# Swapping residues in a nanobody against an RNase P protein

The target is the ribonuclease P protein component from an Acholeplasmataceae bacterium.

Target sequence: MNRKYCLKKSKEIEKLIKARRSVGDHYYTVYYEFKEDALPQVAVSVSKKIKTAVAKNYEKRVIREILRPVLSLLAGTKVLVVAKQAAREIRFAEKKERLLKLIKRINKEKK

Starting nanobody, numbered sequentially along the chain: QVQLAESGGGLVQAGGSLRLSCAASGRTDSIYAMGWFRQAPGKERDFVAGIIIGNGATYYADSVKGRFTITRDNYKNTLYLQMDSLKPEDTAVYYCKGIDPWNEENEFGSVWGQGTLVTVSS

Structure prediction before any mutation:
């Protein structure tokens, strides 16, 4: 398979990471990019250390549910949220607190 | 998965009105946001209007503010674009877009309809 065919997916992720715009803590890293259209775009990923499909899907679902009420704060923003292994060790309320703090830091830079 | 189907396009005279519909089917409760984009011949696809599903916040491109209104029927899972005071420069294929994070083909969760043609004659 030609590397050119695979570049469409890696191009979006590579561009986002290359922008060197990220916020994070011990539990999550959020890469972000500002864009002209108003729709928020959110991709969710997990650390490679999270091995099982059940654990991966749970952490992804949690991130989506935390972000859903605050998507207007991400208007005009494309983000990639990555859950780290440590996120598995804290309860939903703390996951929510940590993620919302990171989202507010991103929103503070919008203008 | 989520599927989007646009309808309501057609031929209309300048100054006229048209209402576009976008029916969402499948795993629609995973959609966070929806919007309308348009592509005129030989041009790139441009943002027209958007809505955040959770709180209903709406956004419009400057070129359509005051003339177009985006709404959503939560009961029917249908997105609408009411287009008033149409101009020839509004002629384009109009696309519905949804943000669905469960889309396996796109890590950023975009899903598109197939488009509906709007032609505004002078």
């Amino acid at each position: 398979m030609n590397r050119k065919y695979c570049l469409k997916k890696s191009k979006e992720i590579e561009k986002l990471i290359k922008a060197r715009r990220s916020v994070g803590d011990h539990y999550y890293t959020v890469y972000y990019e500002f864009k002209e259209d108003a729709l928020p775009q959110v991709a969710v990923s997990v650390s490679k250390k999270i091995k099982t499909a059940v654990a991966k899907n749970y952490e992804k679902r949690v991130i989506r549910e935390i972000l859903r009420p605050v998507l207007s704060l991400l208007a005009g923003t494309k983000v990639l949220v990555v859950a780290k292994q440590a996120a598995r060790e804290i309860r939903f309320a703390e996951k929510k607190e940590r993620l919302l703090k990171l989202i507010k830091r991103i929103n503070k830079e919008k203008k | 998965q989520v599927q989007l189907a646009e309808s309501g396009g057609g031929l209309v005279q300048a100054g006229g009105s048209l209402r576009l519909s976008c029916a969402a089917s499948g795993r629609t409760d995973s959609i966070y946001a929806m919007g309308w984009f348009r592509q005129a011949p030989g041009k790139e696809r441009d943002f027209v209007a958007g809505i955040i599903i959770g709180n209903g916040a709406t956004y419009y491109a400057d070129s359509v503010k005051g003339r177009f209104t985006i709404t959503r029927d939560n009961y029917k899972n249908t997105l609408y674009l009411q287009m008033d005071s149409l101009k020839p420069e509004d002629t384009a294929v109009y696309y519905c877009k949804g943000i669905d994070p469960w889309n396996e083909e796109n890590e950023f969760g975009s899903v598109w309809g197939q488009g509906t043609l709007v032609t505004v004659s002078s």

Every structure and binding outcome here is a computed prediction, not a measurement.

## I to L at position 31, Y to S at position 59

The nanobody's I31, in CDR1, has no steady contact, while Y59, in CDR2, rests against the target's A38 and A75. Are these swaps beneficial, detrimental or neutral?

Detrimental, the prediction says, and no reliable pose emerges. Losing the aromatic ring may uncover those two alanines, though the swaps can't be separated here.

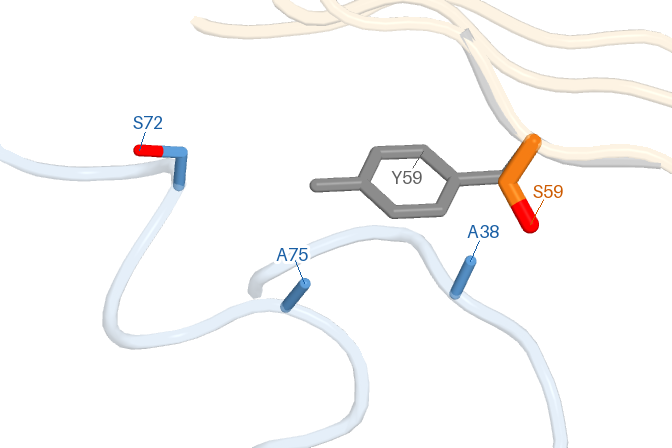
Y to S at position 59 on the baseline pose, with the old side chain gray, the new one orange and target residues A38, S72 and A75 blue. These views use one predicted model apiece and draw its polar contacts as dashes; the text goes by what most predictions agree on, which may be fewer bonds.

## D to A at position 29

D29, in CDR1, hydrogen-bonds through its backbone to the target's R68. Does alanine impair binding?

Yes, predicted binding weakens and the pose becomes uncertain. Alanine could make the same backbone bond, so the contacts don't explain the loss.

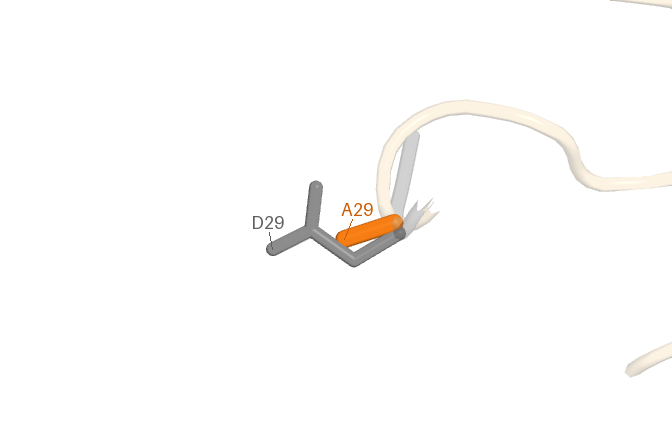
D to A at position 29 on the baseline pose, with no target residue close enough to draw.

## G to L at position 50, E to F at position 105

G50, in CDR2, grazes the target's L39, and E105, in CDR3, brushes its K9. Is this variant worth pursuing?

No, it is predicted to bind far worse, with no dependable pose. Leucine may crowd the space glycine left, or phenylalanine may remove a useful charge near K9.

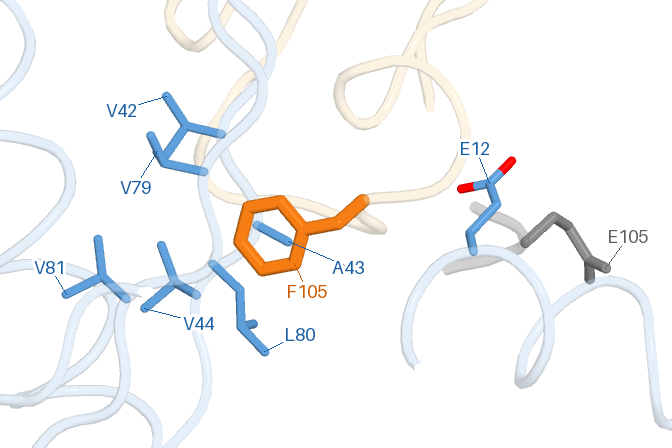
E to F at position 105 on the baseline pose, with target residues including E12, V42, A43 and L80.

## G to D at position 35, F to Y at position 108

G35, in CDR1, only skims the target's L39. F108, in CDR3, nestles among the target's E12, I13, L16, Q41, V42, A43 and K78. Does the variant gain or lose affinity?

It loses a great deal of predicted affinity and has no convincing pose. Both swaps put polar groups into fairly greasy surroundings, so either could be responsible.

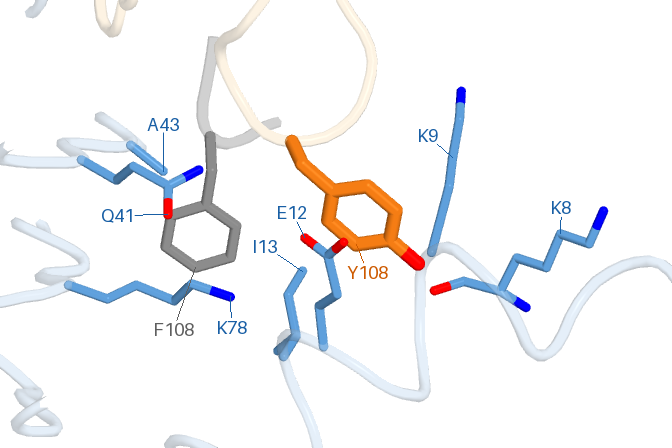
F to Y at position 108 on the baseline pose, with target residues including E12, I13, Q41, A43 and K78.

## I to V at position 51, I to R at position 52

In CDR2, I51 lies at the edge of the target's L39 and I52 presses on its P40. Would this variant lose its grip?

Yes, the modelled grip loosens sharply and the pose is unresolved. A long, charged arginine seems a poor partner for proline's nonpolar ring, although valine may contribute.

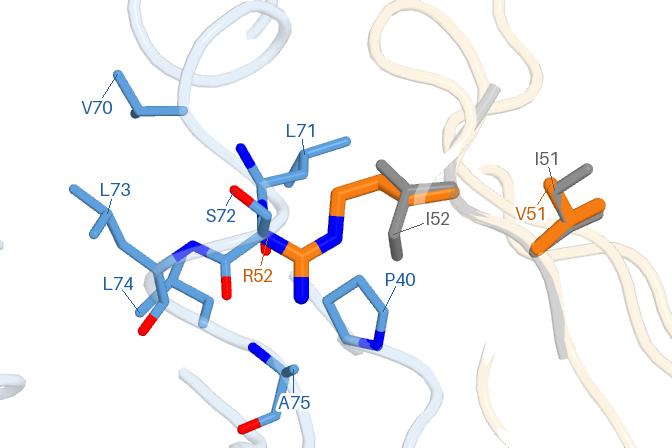
I to R at position 52 and I to V at position 51 on the baseline pose, near target residues including P40, L71 and S72.

## D to F at position 29, Y to F at position 32

In CDR1, D29 makes its backbone bond to the target's R68, and Y32 leans on the target's L71. How do two phenylalanines look for binding?

Promising: predicted binding improves, and this becomes the baseline. F29 keeps the backbone bond, so that bond needs no acidic side chain. F32 now meets R68 as well as L71, plausibly lying along arginine's hydrocarbon stem. Neither swap can claim the gain alone.

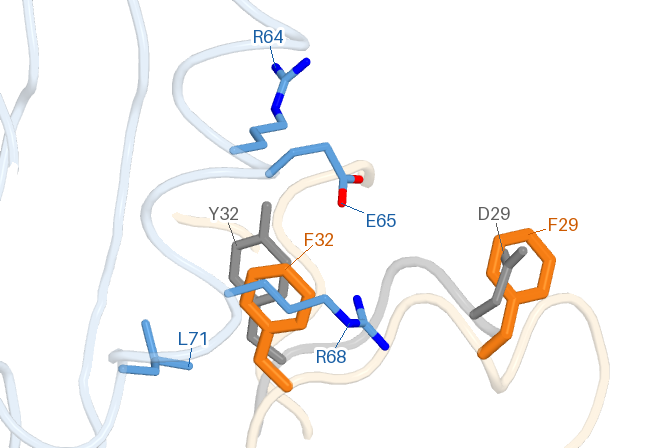
D to F at position 29 and Y to F at position 32, with target residues R64, E65, R68 and L71.

## G to D at position 56, E to D at position 107

G56, in CDR2, makes no lasting contact, and E107, in CDR3, sits near a like charge, the target's E12. Do these swaps help, hurt or do nothing?

They are predicted to help, and both carry forward. D107 remains near E12 but gains a salt bridge to the target's K78 and a backbone hydrogen bond to its Q41. The shorter acid probably places its charge better. D56 has no steady contact, though an indirect contribution is possible.

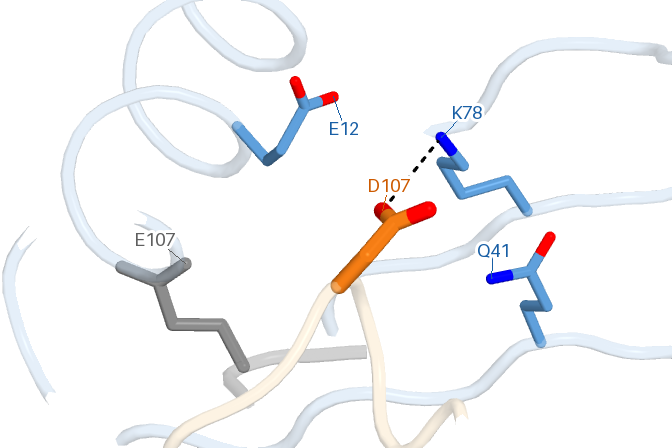
E to D at position 107, with the old binder laid onto the new pose, beside target residues E12, Q41 and K78.

## I to Y at position 52, E to M at position 105

The nanobody's I52 now fits against the target's P40, L71 and S72, while E105 lightly touches its N2, Y5 and K9. Does this pair impair binding?

Yes, severely in the prediction, leaving no trustworthy pose. Tyrosine may be too bulky for the site, and methionine gives up a charge near K9. Either could matter.

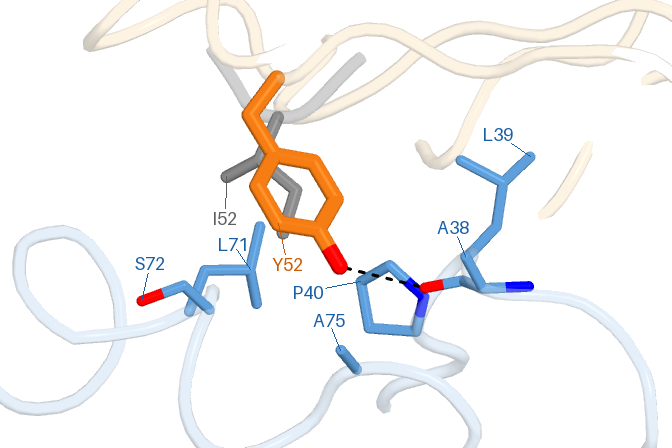
I to Y at position 52, with target residues including P40, L71 and S72.

## F to L at position 32, D to N at position 107

The nanobody's F32 spans the target's R64, R68 and L71, and D107 holds its Q41 and K78. Is this a variant to pursue?

No, computed binding is much weaker. L32 reaches only L71, and N107 has no steady contact. The pose shifts, and the nanobody's F29 loses its bond to R68. A smaller side chain and a neutralized charge probably loosen two anchors at once.

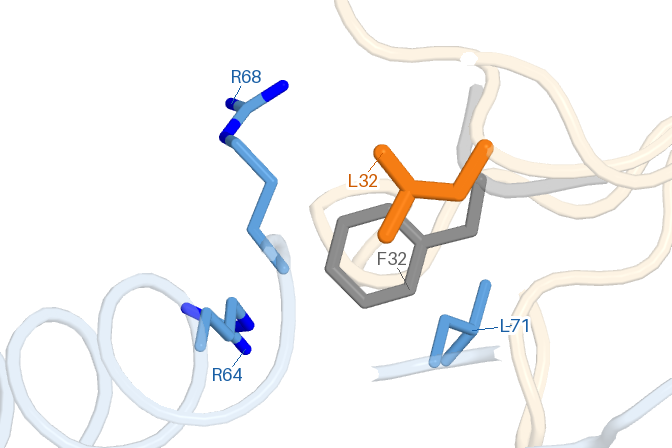
F to L at position 32, with target residues R64, R68 and L71.

## G to S at position 35

The nanobody's G35 sits just within reach of the target's L39. Does serine raise or lower affinity?

Predicted affinity falls steeply, and no credible pose remains. Together with the earlier aspartate variant, this suggests little room here for even a small polar side chain.

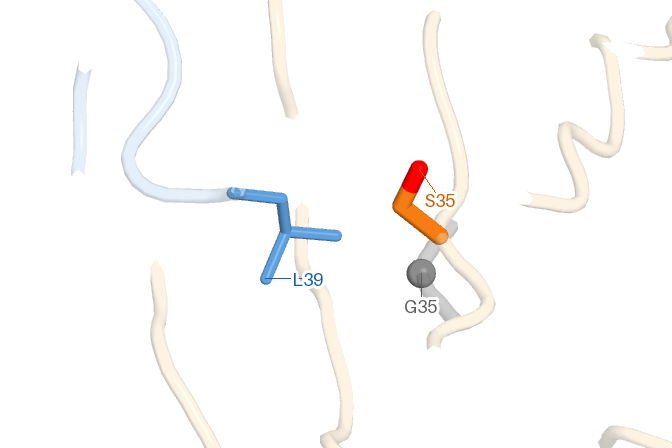
G to S at position 35, with target residue L39.

## S to E at position 30, F to P at position 108

S30, in CDR1, grazes the target's R68. F108 fills a broad site that includes the target's L16, A43, V79 and L80. Would the grip loosen?

Yes, it is predicted to loosen greatly, with no settled pose. Proline removes the ring and constrains the backbone, making it the likelier cause, though glutamate isn't tested alone.

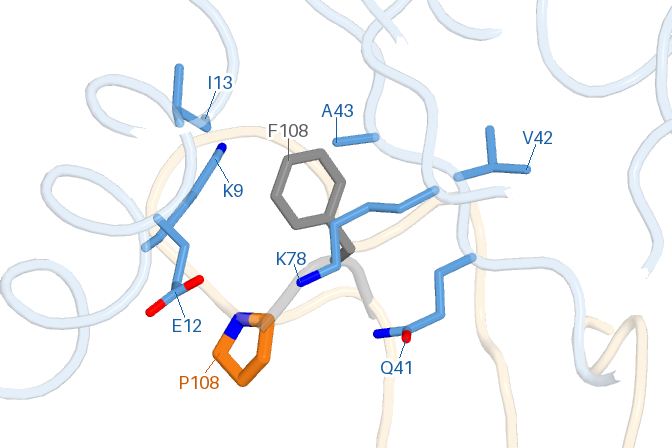
F to P at position 108 on the baseline pose, with target residues including I13, V42, A43 and K78.

## I to L at position 31

The nanobody's I31 now brushes the target's R68. How does leucine look on its own?

Good: modelled binding improves, making this the baseline. L31 still only brushes R68, but neighboring F29 gains packing on R68 and F32 reaches the target's V42, while F108 lets go of Q41. Leucine may help by resettling CDR1. This also points to serine at position 59 as the first variant's problem, although that baseline differed.

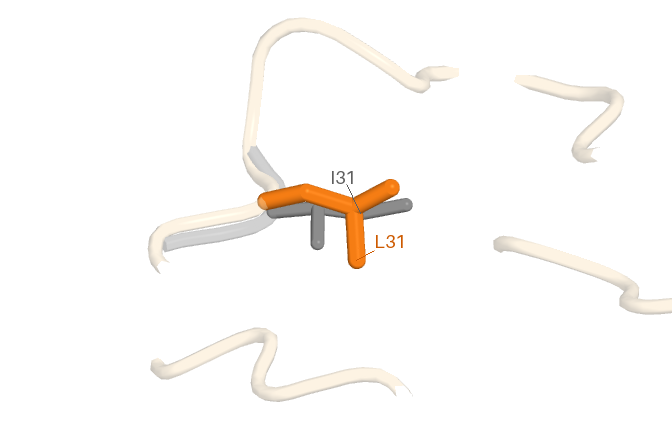
I to L at position 31, with no target residue close enough to draw.

## I to V at position 51, K to L at position 97

The nanobody's I51 skims the target's L39. K97, in CDR3, lies against L39 but near a like charge, the target's K35. Are the swaps helpful, harmful or neutral?

Harmful, by prediction. The charge conflict goes, yet L97 and V51 only graze L39. The nanobody's I99 also loses L39, D107 its bond to Q41, and E104 its salt bridge to K9. Lysine's long stem may be worth more than its charge costs, though valine's role is unresolved.

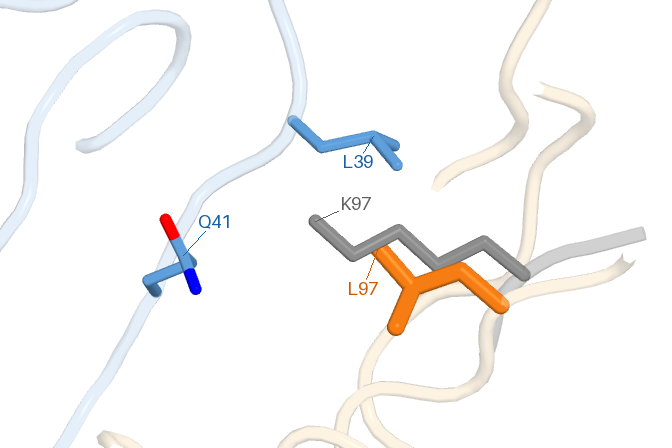
K to L at position 97, with target residues L39 and Q41.

## I to V at position 52

The nanobody's I52 covers the target's P40, L71 and S72. Does trimming it impair binding?

Yes, predicted binding drops. V52 keeps P40 and L71 but misses S72, and the nanobody's F47 and K97 slip off A38 and L39, respectively. Valine appears too short to fill the site.

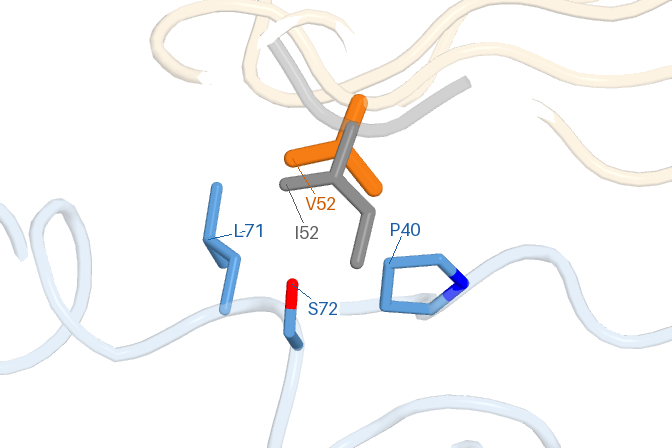
I to V at position 52, with target residues P40, L71 and S72.

## I to E at position 52

I52 again starts against the target's P40, L71 and S72. Is glutamate worth pursuing?

No, expected binding is far worse. E52 touches L71 and hydrogen-bonds to S72 but abandons P40. The nanobody's A33 loses P40 too, and N55 loses its own bond to S72. The new bond likely can't repay putting a charge on this largely nonpolar patch.

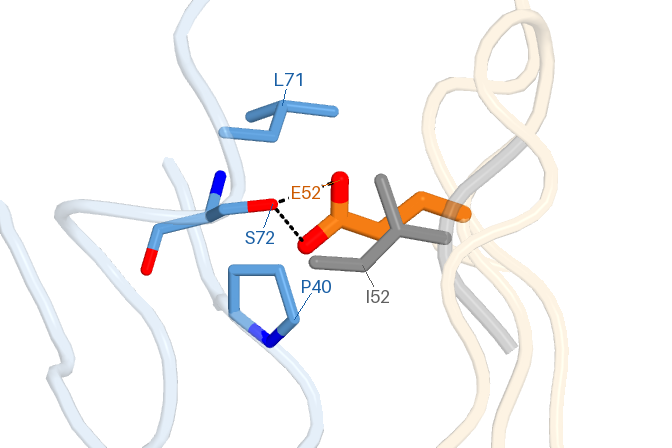
I to E at position 52, with target residues P40, L71 and S72.

## A to Y at position 57

A57, in CDR2, makes glancing contact with the target's S72. Does tyrosine gain or lose affinity?

It loses heavily in the model. Y57 finds no steady partner, and the nanobody's I52 and N55 both lose S72. The large ring may push the loop out of position.

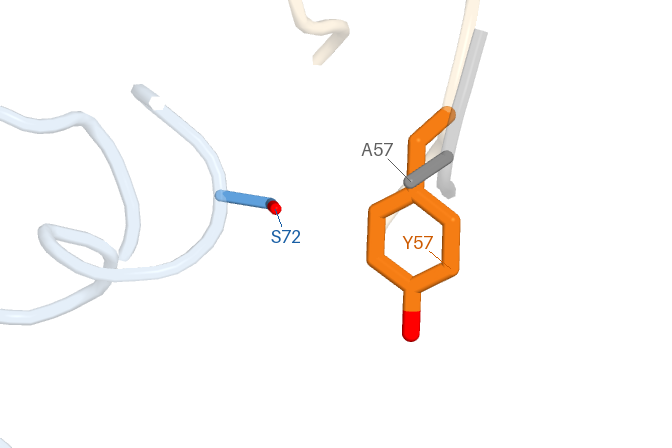
A to Y at position 57, with target residue S72.

## F to S at position 32, I to V at position 99

The nanobody's F32 contacts the target's V42, R64, R68 and L71, while I99, in CDR3, rests on its L39 and Q41. Would this variant lose its hold?

Yes, its predicted hold is much weaker. S32 retains only L71, V99 merely grazes P40, and the nanobody's P101 loses its backbone bond to R64. Shrinking both side chains probably leaves the interface underfilled.

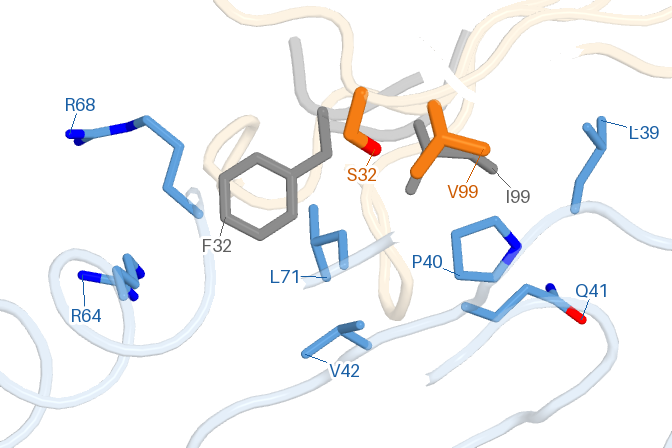
F to S at position 32 and I to V at position 99, with target residues including L39, Q41, R64, R68 and L71.

## What this target wants

The best design carries F29, L31, F32, D56 and D107. It has a confidently modelled interface and is predicted to bind far better than the start.

Final sequence: QVQLAESGGGLVQAGGSLRLSCAASGRTFSLFAMGWFRQAPGKERDFVAGIIIGNDATYYADSVKGRFTITRDNYKNTLYLQMDSLKPEDTAVYYCKGIDPWNEENDFGSVWGQGTLVTVSS

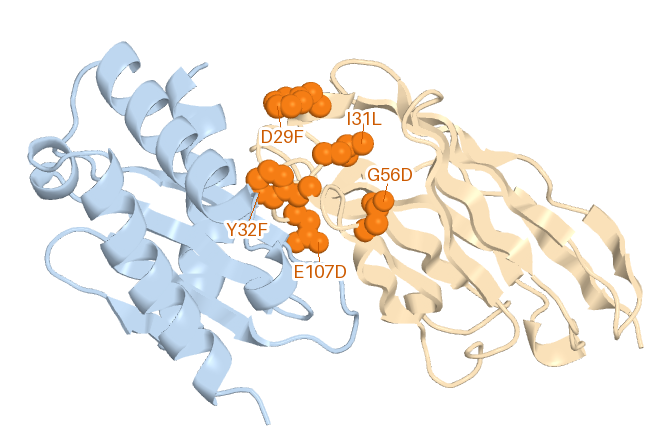
The final complex, with the target pale blue, the nanobody pale orange and the changed side chains as orange spheres.

The predictions favor aromatic rings on both of the target's main packing sites. The nanobody's F32 covers the helix bearing R64, R68 and L71, supported by F29 and L31, while F108 sits against L16, A43, V79 and L80. Between them, I52 supplies a medium-sized hydrophobic side chain for the target's P40, L71 and S72. The nanobody's F37, F47, Y59, K97 and I99 line the target's stretch from D37 to Q41.

Acids are favored where they meet a positive partner: D107 with the target's K78, and E104 with its K9, K60 and R64. The nanobody's N55 and S110 add hydrogen bonds to S72 and Q41.

The predictions argue against replacing G35, enlarging A57, or shortening or charging I52. With less certainty, because the swaps came in pairs, they also discourage shrinking F32, Y59 or I99, altering F108 and neutralizing D107.